The surface that this nanobody covered on cytochrome P450 from Streptomyces boncukensis was mostly helical, with a few loop residues, and mixed nonpolar side chains with small polar and charged ones. All structures and effects described here were predicted by computation and judged at the interface, not measured.

Target sequence: MTLMTIPEDPHMRARRDVTAALLLAEHQPGPDPTARALCRLRADVAELLPEAQQAAERLPADTRRRDVGLSSVAFARRLLRTGPTGSPADRLRIWAKTTTVLLTYTERKGP

Starting nanobody: QVQLVESGGGLVQAGDSLTLSCAASGRTVILLAMGWFRQHPGKEREFVASIILLNGATYYADSVKGRFTISRDDVKNMVYLQMNSLKPEDTAVYYCAAYPRPADDDNPENYDYWGQGTQVTVSS

The predicted pose of the binder on its target:
Amino acid sequence: MTLMTIPEDPHMRARRDVTAALLLAEHQPGPDPTARALCRLRADVAELLPEAQQAAERLPADTRRRDVGLSSVAFARRLLRTGPTGSPADRLRIWAKTTTVLLTYTERKGP
Amino acid sequence: QVQLVESGGGLVQAGDSLTLSCAASGRTVILLAMGWFRQHPGKEREFVASIILLNGATYYADSVKGRFTISRDDVKNMVYLQMNSLKPEDTAVYYCAAYPRPADDDNPENYDYWGQGTQVTVSS
């Protein structure tokens, strides 16, 4: 018996979870799909956060991109501790935005 | 695709105030930043103001600091530019712009989506 499974790339999973959450938020989400999407995005943020922080810290001092990266990491860390407020759609959008920002810093955007 | 529609432009007198609005609509795309640029006749577009949509951080060109305020309404997907103490040199076409992955939010080449522009004319 040969094990042929390869773990999914965390970045690809996070991008898929963001897309699904945004579609769900647009269509008045029910409680069960919403809870599952929130749970997946929370896990995605937690997994991406250390890499995003290191990436932002490596950016040149006194750049707007570095400032945005570090402030976004701080926002994400607070979100993990306290959770978002608002309607189900608001919570989905906040988690999706946070995940997307972290992905931007972890995906290496070359010149 | 994201569609951006500006409104609120017009003719005003020096010293007046004016609020520009930008409505974002379209497919489910996360926008990381939105901003305003302006273009004087015969000149390149210049940065006016931007807002980071995750955390609300704002940035302004030196020429408008203290006079202009950018803000947002996430529920309505709207971004606003409150322009106070308008001067004739503020006369320009104002463009709303949005970026799903900003590198530098004061560089127009980094913005993927643009409105058609709204004219602001400030008479002396």

Residues are numbered sequentially along each chain, without an antibody scheme, and substitutions always belong to the binder. Initially, the binder's CDR1 loop lay against target Leu22, Lys97 and Val101, CDR2 covered a patch including Val68 and Phe75, and CDR3 reached Arg64. Each trial was compared with the incumbent, the best design so far.

Trial 1, Ser50Thr+Tyr59Phe+Ala103Ile, left predicted affinity about level. In CDR2, Phe59 met target Arg64 and Val68 as tyrosine had, suggesting that the hydroxyl was dispensable. Binder Ile103 settled against target Arg65, but binder Asp105 lost its salt bridge to Arg64. The starting design remained the incumbent.

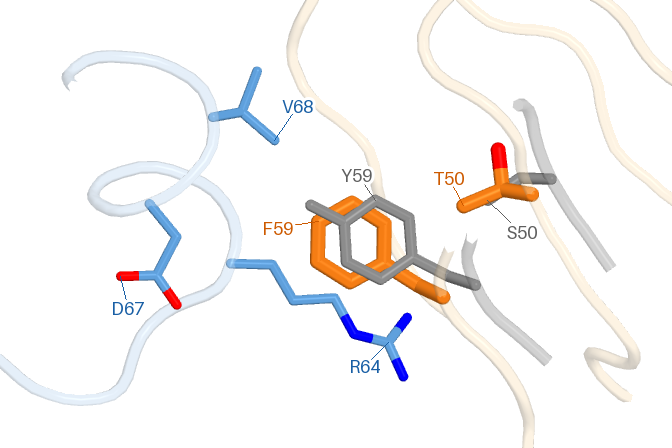
Tyr59Phe and Ser50Thr, with old side chains gray, new ones orange, and target Arg64, Asp67 and Val68 blue. Only one of the repeated predictions is pictured each time, with dashes for its possible hydrogen bonds; the text goes by what most predictions agree on, which may be fewer bonds.

With Thr28Glu+Arg101Trp in trial 2, predicted affinity fell sharply. Thr28 in CDR1 had rested on target Leu22 and Leu23, which may be poor neighbors for a charge. The variant could not be placed reliably, leaving the cause uncertain.

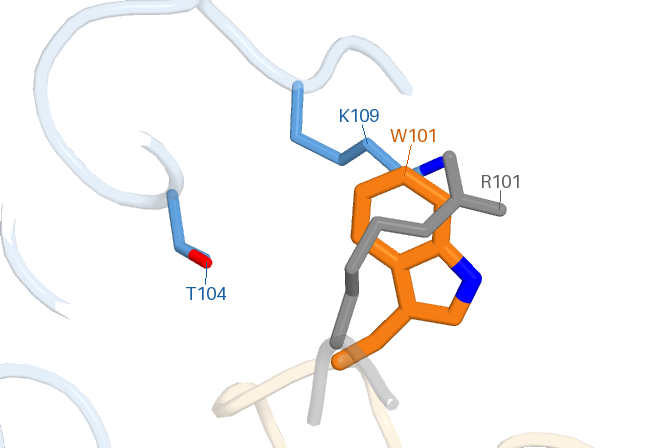
Arg101Trp, overlaid on the earlier pose, with target Thr104 and Lys109.

Computed binding went down in trial 3, Ile30Pro+Leu32Phe. Binder Ile30 had contacted target Leu22, Ala96 and Lys97, and binder Leu32 had met Val101. Proline and a bulky ring may have distorted CDR1, but no dependable pose emerged.

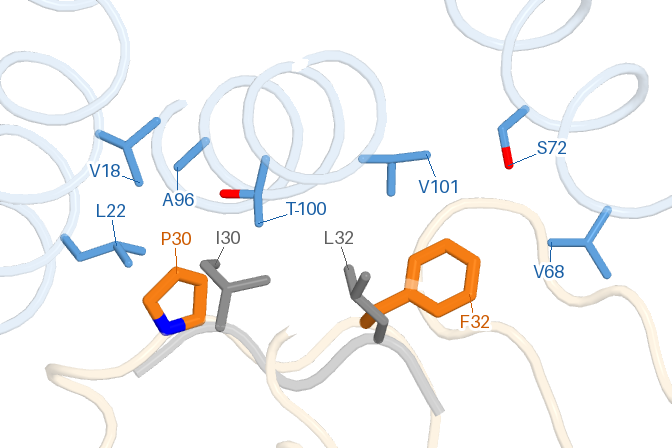
Ile30Pro and Leu32Phe near target Leu22, Ala96 and Val101.

Trial 4 introduced Asn55Phe+Ala103Tyr, and predicted affinity rose. In CDR2, Phe55 traded a hydrogen bond to target Ser71 for packing against Val68, Ser71 and Ser72. In CDR3, Tyr103 lay against target Arg65 and Val68, while the salt bridge from binder Asp105 was lost. Either ring may have helped by burying more surface, and the variant became the incumbent.

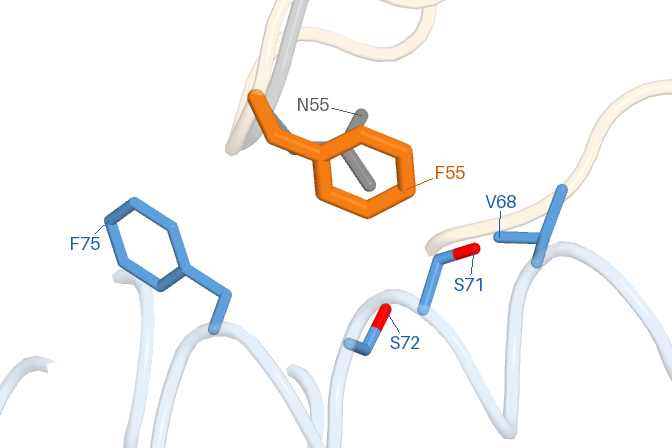
Asn55Phe with target Val68, Ser71, Ser72 and Phe75.

In trial 5, Leu53Ile+Ala57Pro, computed binding went down steeply. Both new CDR2 residues only grazed the target, and binder Leu54 lost contact with target Ser72. Proline may have strained the loop, although the contacts hardly explained so large a loss.

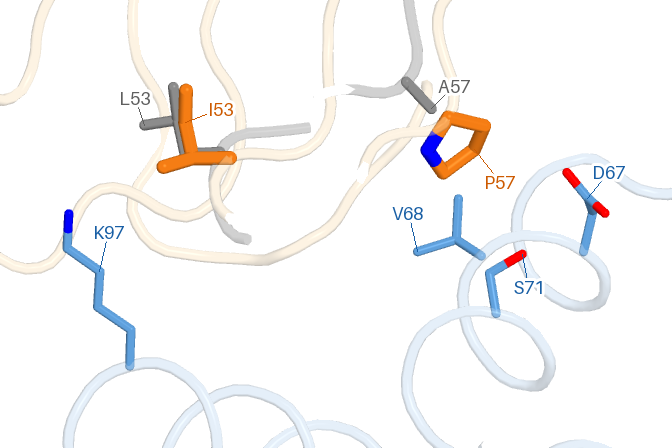
Ala57Pro and Leu53Ile near target Asp67, Val68, Ser71 and Lys97.

Trial 6 combined Tyr59Arg+Asp104Thr, and predicted affinity fell far. Both original residues had touched target Arg64, the aspartate through a salt bridge. Removing that acid while adding a positive charge plausibly caused repulsion, though the pose was unresolved.

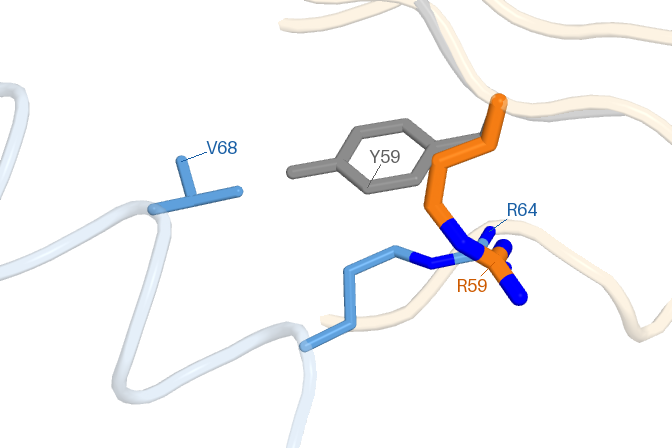
Tyr59Arg, overlaid on the earlier pose, with target Arg64 and Val68.

After Leu32Phe+Leu54Phe+Phe55Leu in trial 7, computed binding went down markedly. Binder Leu54 had nestled among target Ser72, Phe75, Lys97, Thr98 and Val101, whereas phenylalanine kept only Phe75 and Val101. The flat ring may have fitted poorly, though the other substitutions could share the blame.

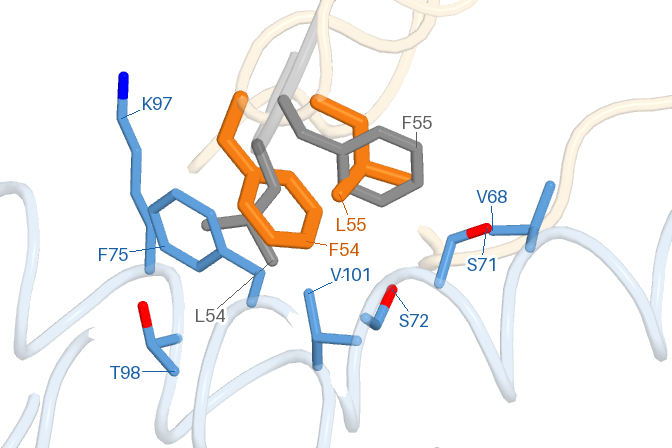
Leu54Phe and Phe55Leu with target Ser72, Phe75, Lys97 and Val101.

Predicted affinity fell heavily with trial 8, Phe55Trp+Asp104Lys. No reliable pose was found, but lysine put a like charge where binder Asp104 had paired with target Arg64, a probable penalty whatever the larger ring did.

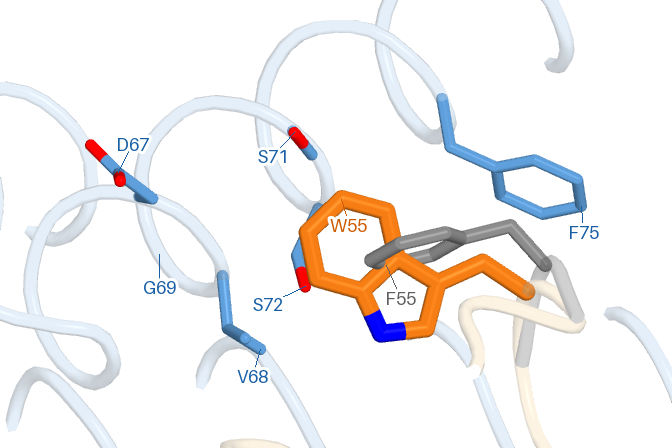
Phe55Trp, overlaid on the earlier pose, near target Val68, Ser71 and Phe75.

Trial 9, Leu32Thr+Leu53Asp+Leu54Met, sent computed binding far down. All three leucines had bordered target Lys97, and two had contacted Val101. Making this cluster more polar may have undermined its packing, but the new contacts could not be established.

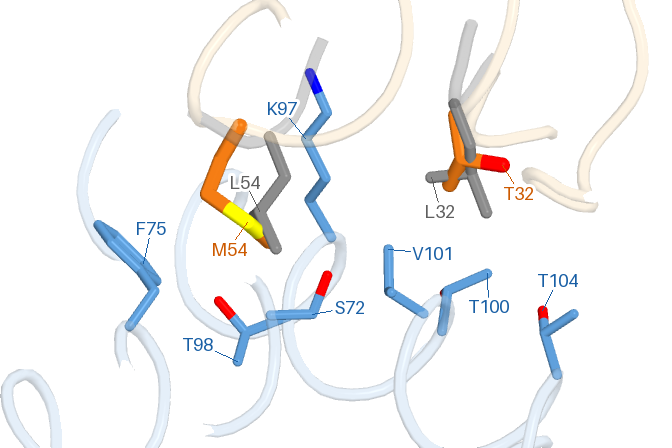
Leu54Met and Leu32Thr near target Phe75, Lys97 and Val101.

With Leu53Ile+Phe55Gly in trial 10, predicted affinity fell substantially. Lacking a side chain, glycine gave up the ring's packing against target Val68, Ser71 and Ser72, and may have loosened CDR2. The binder shifted, and CDR1 also lost contacts.

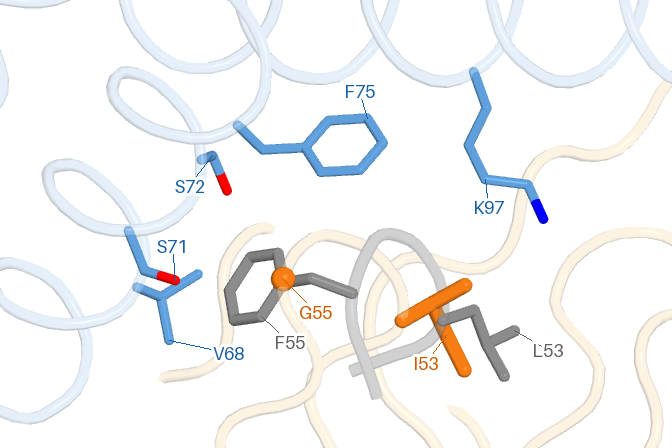
Phe55Gly and Leu53Ile with target Val68, Ser71, Phe75 and Lys97.

In trial 11, Arg27Gly+Leu32Pro, computed binding went down sharply. CDR1 lost both the salt bridge from its Arg27 to target Glu26 and the packing of its Leu32 against target Lys97 and Val101. Either loss could have mattered.

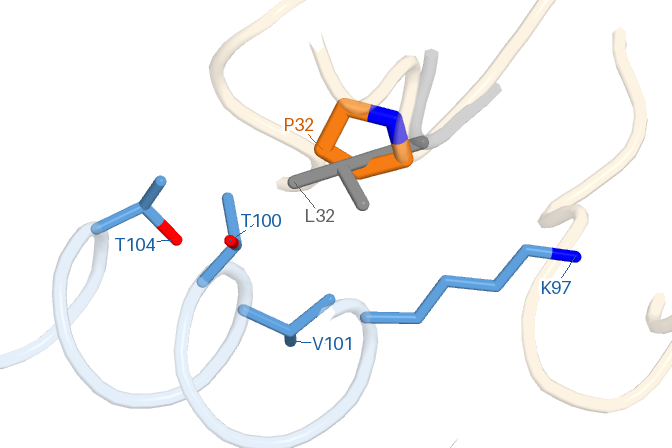
Leu32Pro with target Lys97, Thr100, Val101 and Thr104.

Trial 12 brought Phe55Thr+Pro100Arg+Tyr103Ala, and predicted affinity rose greatly. Binder Thr55 sat against target Phe75, while binder Arg100 only brushed Thr104. Binder Asp104 gained hydrogen bonds to the backbone of target Arg64 and Arg65, and binder Tyr59 gained one to Asp67, although some packing against target Lys97 and Val101 disappeared. Removing two rings perhaps let the loops seat differently, but no substitution was tested alone. All three were carried forward.

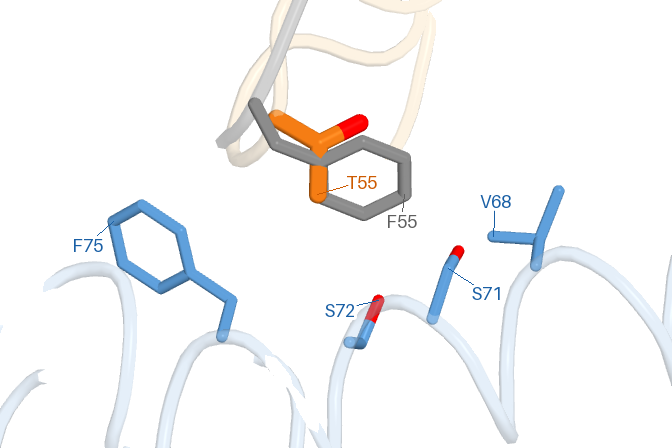
Phe55Thr with target Val68, Ser71, Ser72 and Phe75.

Computed binding went far down in trial 13, Thr55Trp+Ala103Glu. Tryptophan added contacts with target Ser71 and Ser72, but neighboring binder Leu54 lost Ser72 and Val101, suggesting crowding. Binder Glu103 formed no salt bridge, and adjacent Asp104 lost its hydrogen bond to the backbone of target Arg64.

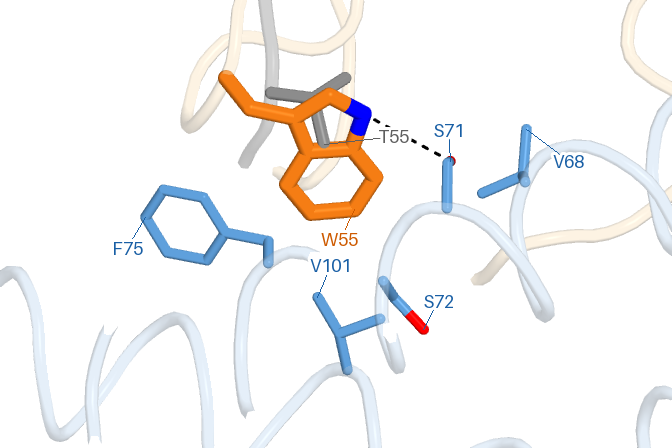
Thr55Trp near target Ser71, Ser72, Phe75 and Val101.

With Val29Ile+Ile30Thr in trial 14, predicted affinity rose. Binder Val29 had made no steady contact, but isoleucine took over packing against target Leu22, Lys97 and Thr100 from position 30. The backbones of binder Ile29 and Leu31 formed hydrogen bonds to Lys97, and binder Leu32 gained target Val101 and Thr104. CDR1 apparently fitted more closely, and this variant became the incumbent.

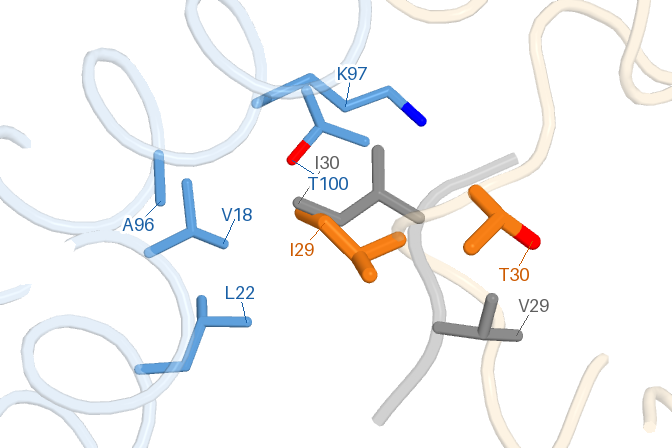
Ile30Thr and Val29Ile near target Leu22, Lys97 and Thr100.

In trial 15, Ile29Val+Ile52Met+Pro102Arg, predicted affinity fell steeply. The binder adopted a different pose, with its residue 29 moving from target Lys97 to Arg64 and its residues 52 and 102 leaving Val68 and Tyr105. With every CDR altered, the cause could not be assigned.

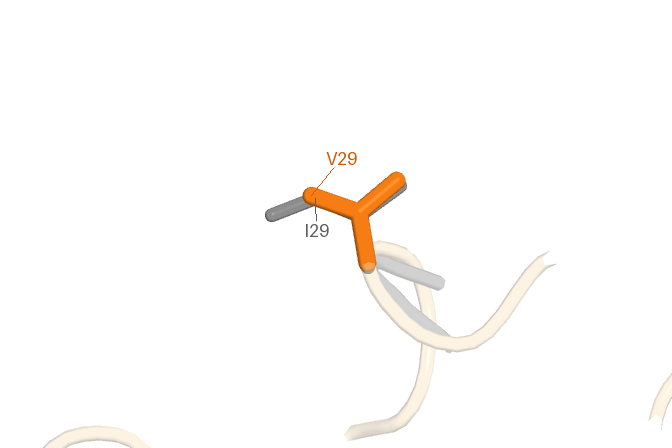
Ile29Val, with the old binder overlaid on the new pose.

Trial 16, Leu32Ile+Thr55Phe, drove computed binding down sharply. In a changed pose, binder Phe55 occupied the site that its neighbor Leu54 had filled, and binder residue 32 left target Val101 and Thr104 for Ser71. Phe55 had accompanied a gain earlier, so its effect may depend on context.

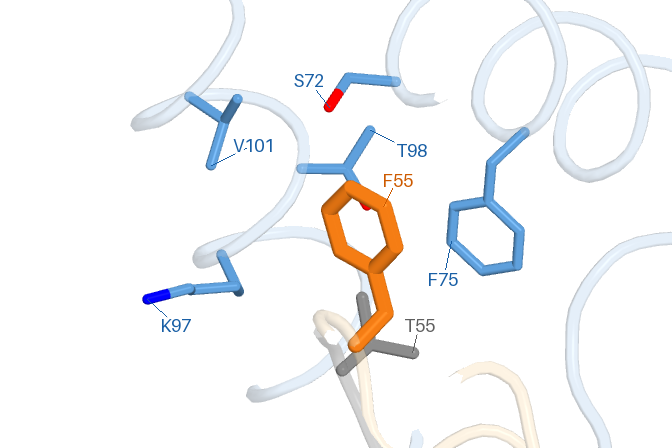
Thr55Phe near target Phe75, Lys97 and Val101, with the old binder overlaid on the new pose.

Predicted affinity fell greatly with Thr30Ser+Asp104Gln+Asp105Gln in trial 17. The glutamines preserved hydrogen bonds to the target backbone and packing against Arg64, but both salt bridges to target Arg64 and Arg65 vanished. Charge itself therefore seemed important.

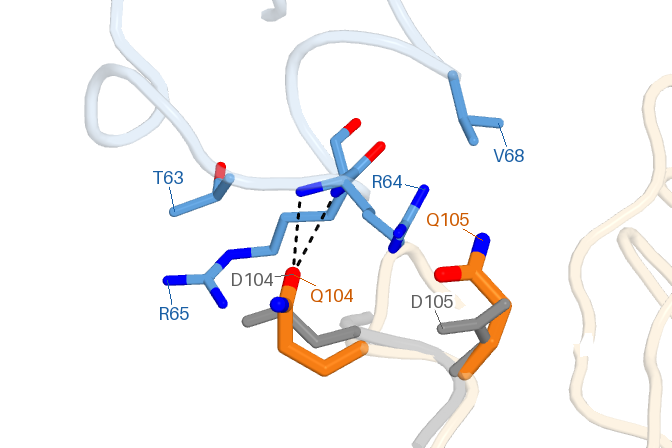
Asp104Gln and Asp105Gln with target Thr63, Arg64, Arg65 and Val68.

In trial 18, Leu31Phe+Asp104Glu, computed binding went down markedly. Binder Phe31 retained its backbone hydrogen bond to target Lys97. Glutamate kept the charge yet lost the salt bridge and backbone hydrogen bond with target Arg65, suggesting that side-chain length mattered too.

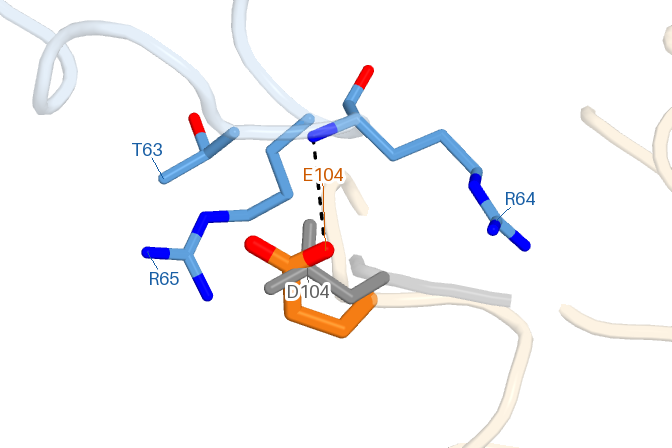
Asp104Glu with target Thr63, Arg64 and Arg65.

Trial 19 introduced Leu32Ile+Leu54Pro+Asp104Tyr, and predicted affinity fell heavily. It replaced two leucines that had touched target Val101 and the acid paired with Arg65, probably disturbing both regions. No trustworthy pose was obtained.

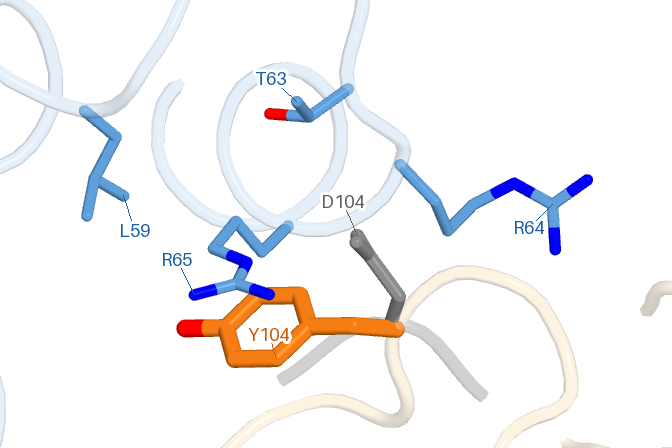
Asp104Tyr, overlaid on the earlier pose, near target Thr63, Arg64 and Arg65.

The best design overall came from trial 14. It differed from the start by Val29Ile+Ile30Thr+Asn55Thr+Pro100Arg and had a confidently modelled interface with far higher predicted affinity.

Final nanobody: QVQLVESGGGLVQAGDSLTLSCAASGRTITLLAMGWFRQHPGKEREFVASIILLTGATYYADSVKGRFTISRDDVKNMVYLQMNSLKPEDTAVYYCAAYRRPADDDNPENYDYWGQGTQVTVSS

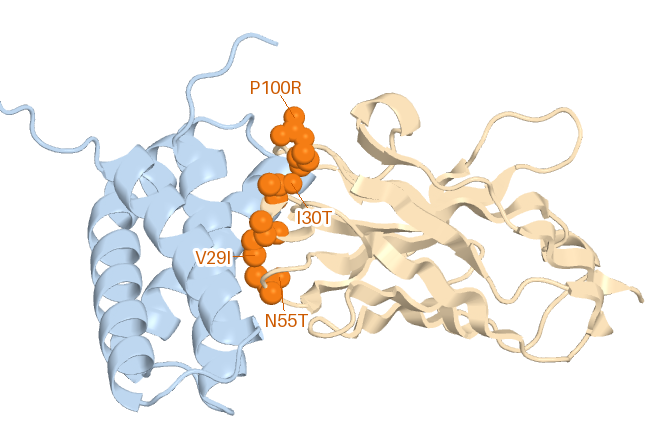
The final complex, with the target pale blue, the binder pale orange and the substituted side chains as orange spheres.

Against this target, the predictions favored aliphatic side chains on the helices: binder Ile29 against target Leu22, Lys97 and Thr100, binder Leu32 against Val101 and Thr104, and binder Leu54 among Ser72, Phe75, Lys97, Thr98 and Val101. Binder Ile52 and Tyr59 covered target Val68, a compact Thr55 met target Phe75, and the CDR1 backbone hydrogen-bonded to Lys97. At target Arg64 and Arg65, the predictions favored short acidic partners, binder Asp104 and Asp105.

They disfavored every variant that replaced binder Leu32, Leu54 or Asp104, even conservatively, along with those that put a new proline into CDR1 or CDR2, or glycine or tryptophan at position 55. Because substitutions always came in groups, each of these preferences remained an inference.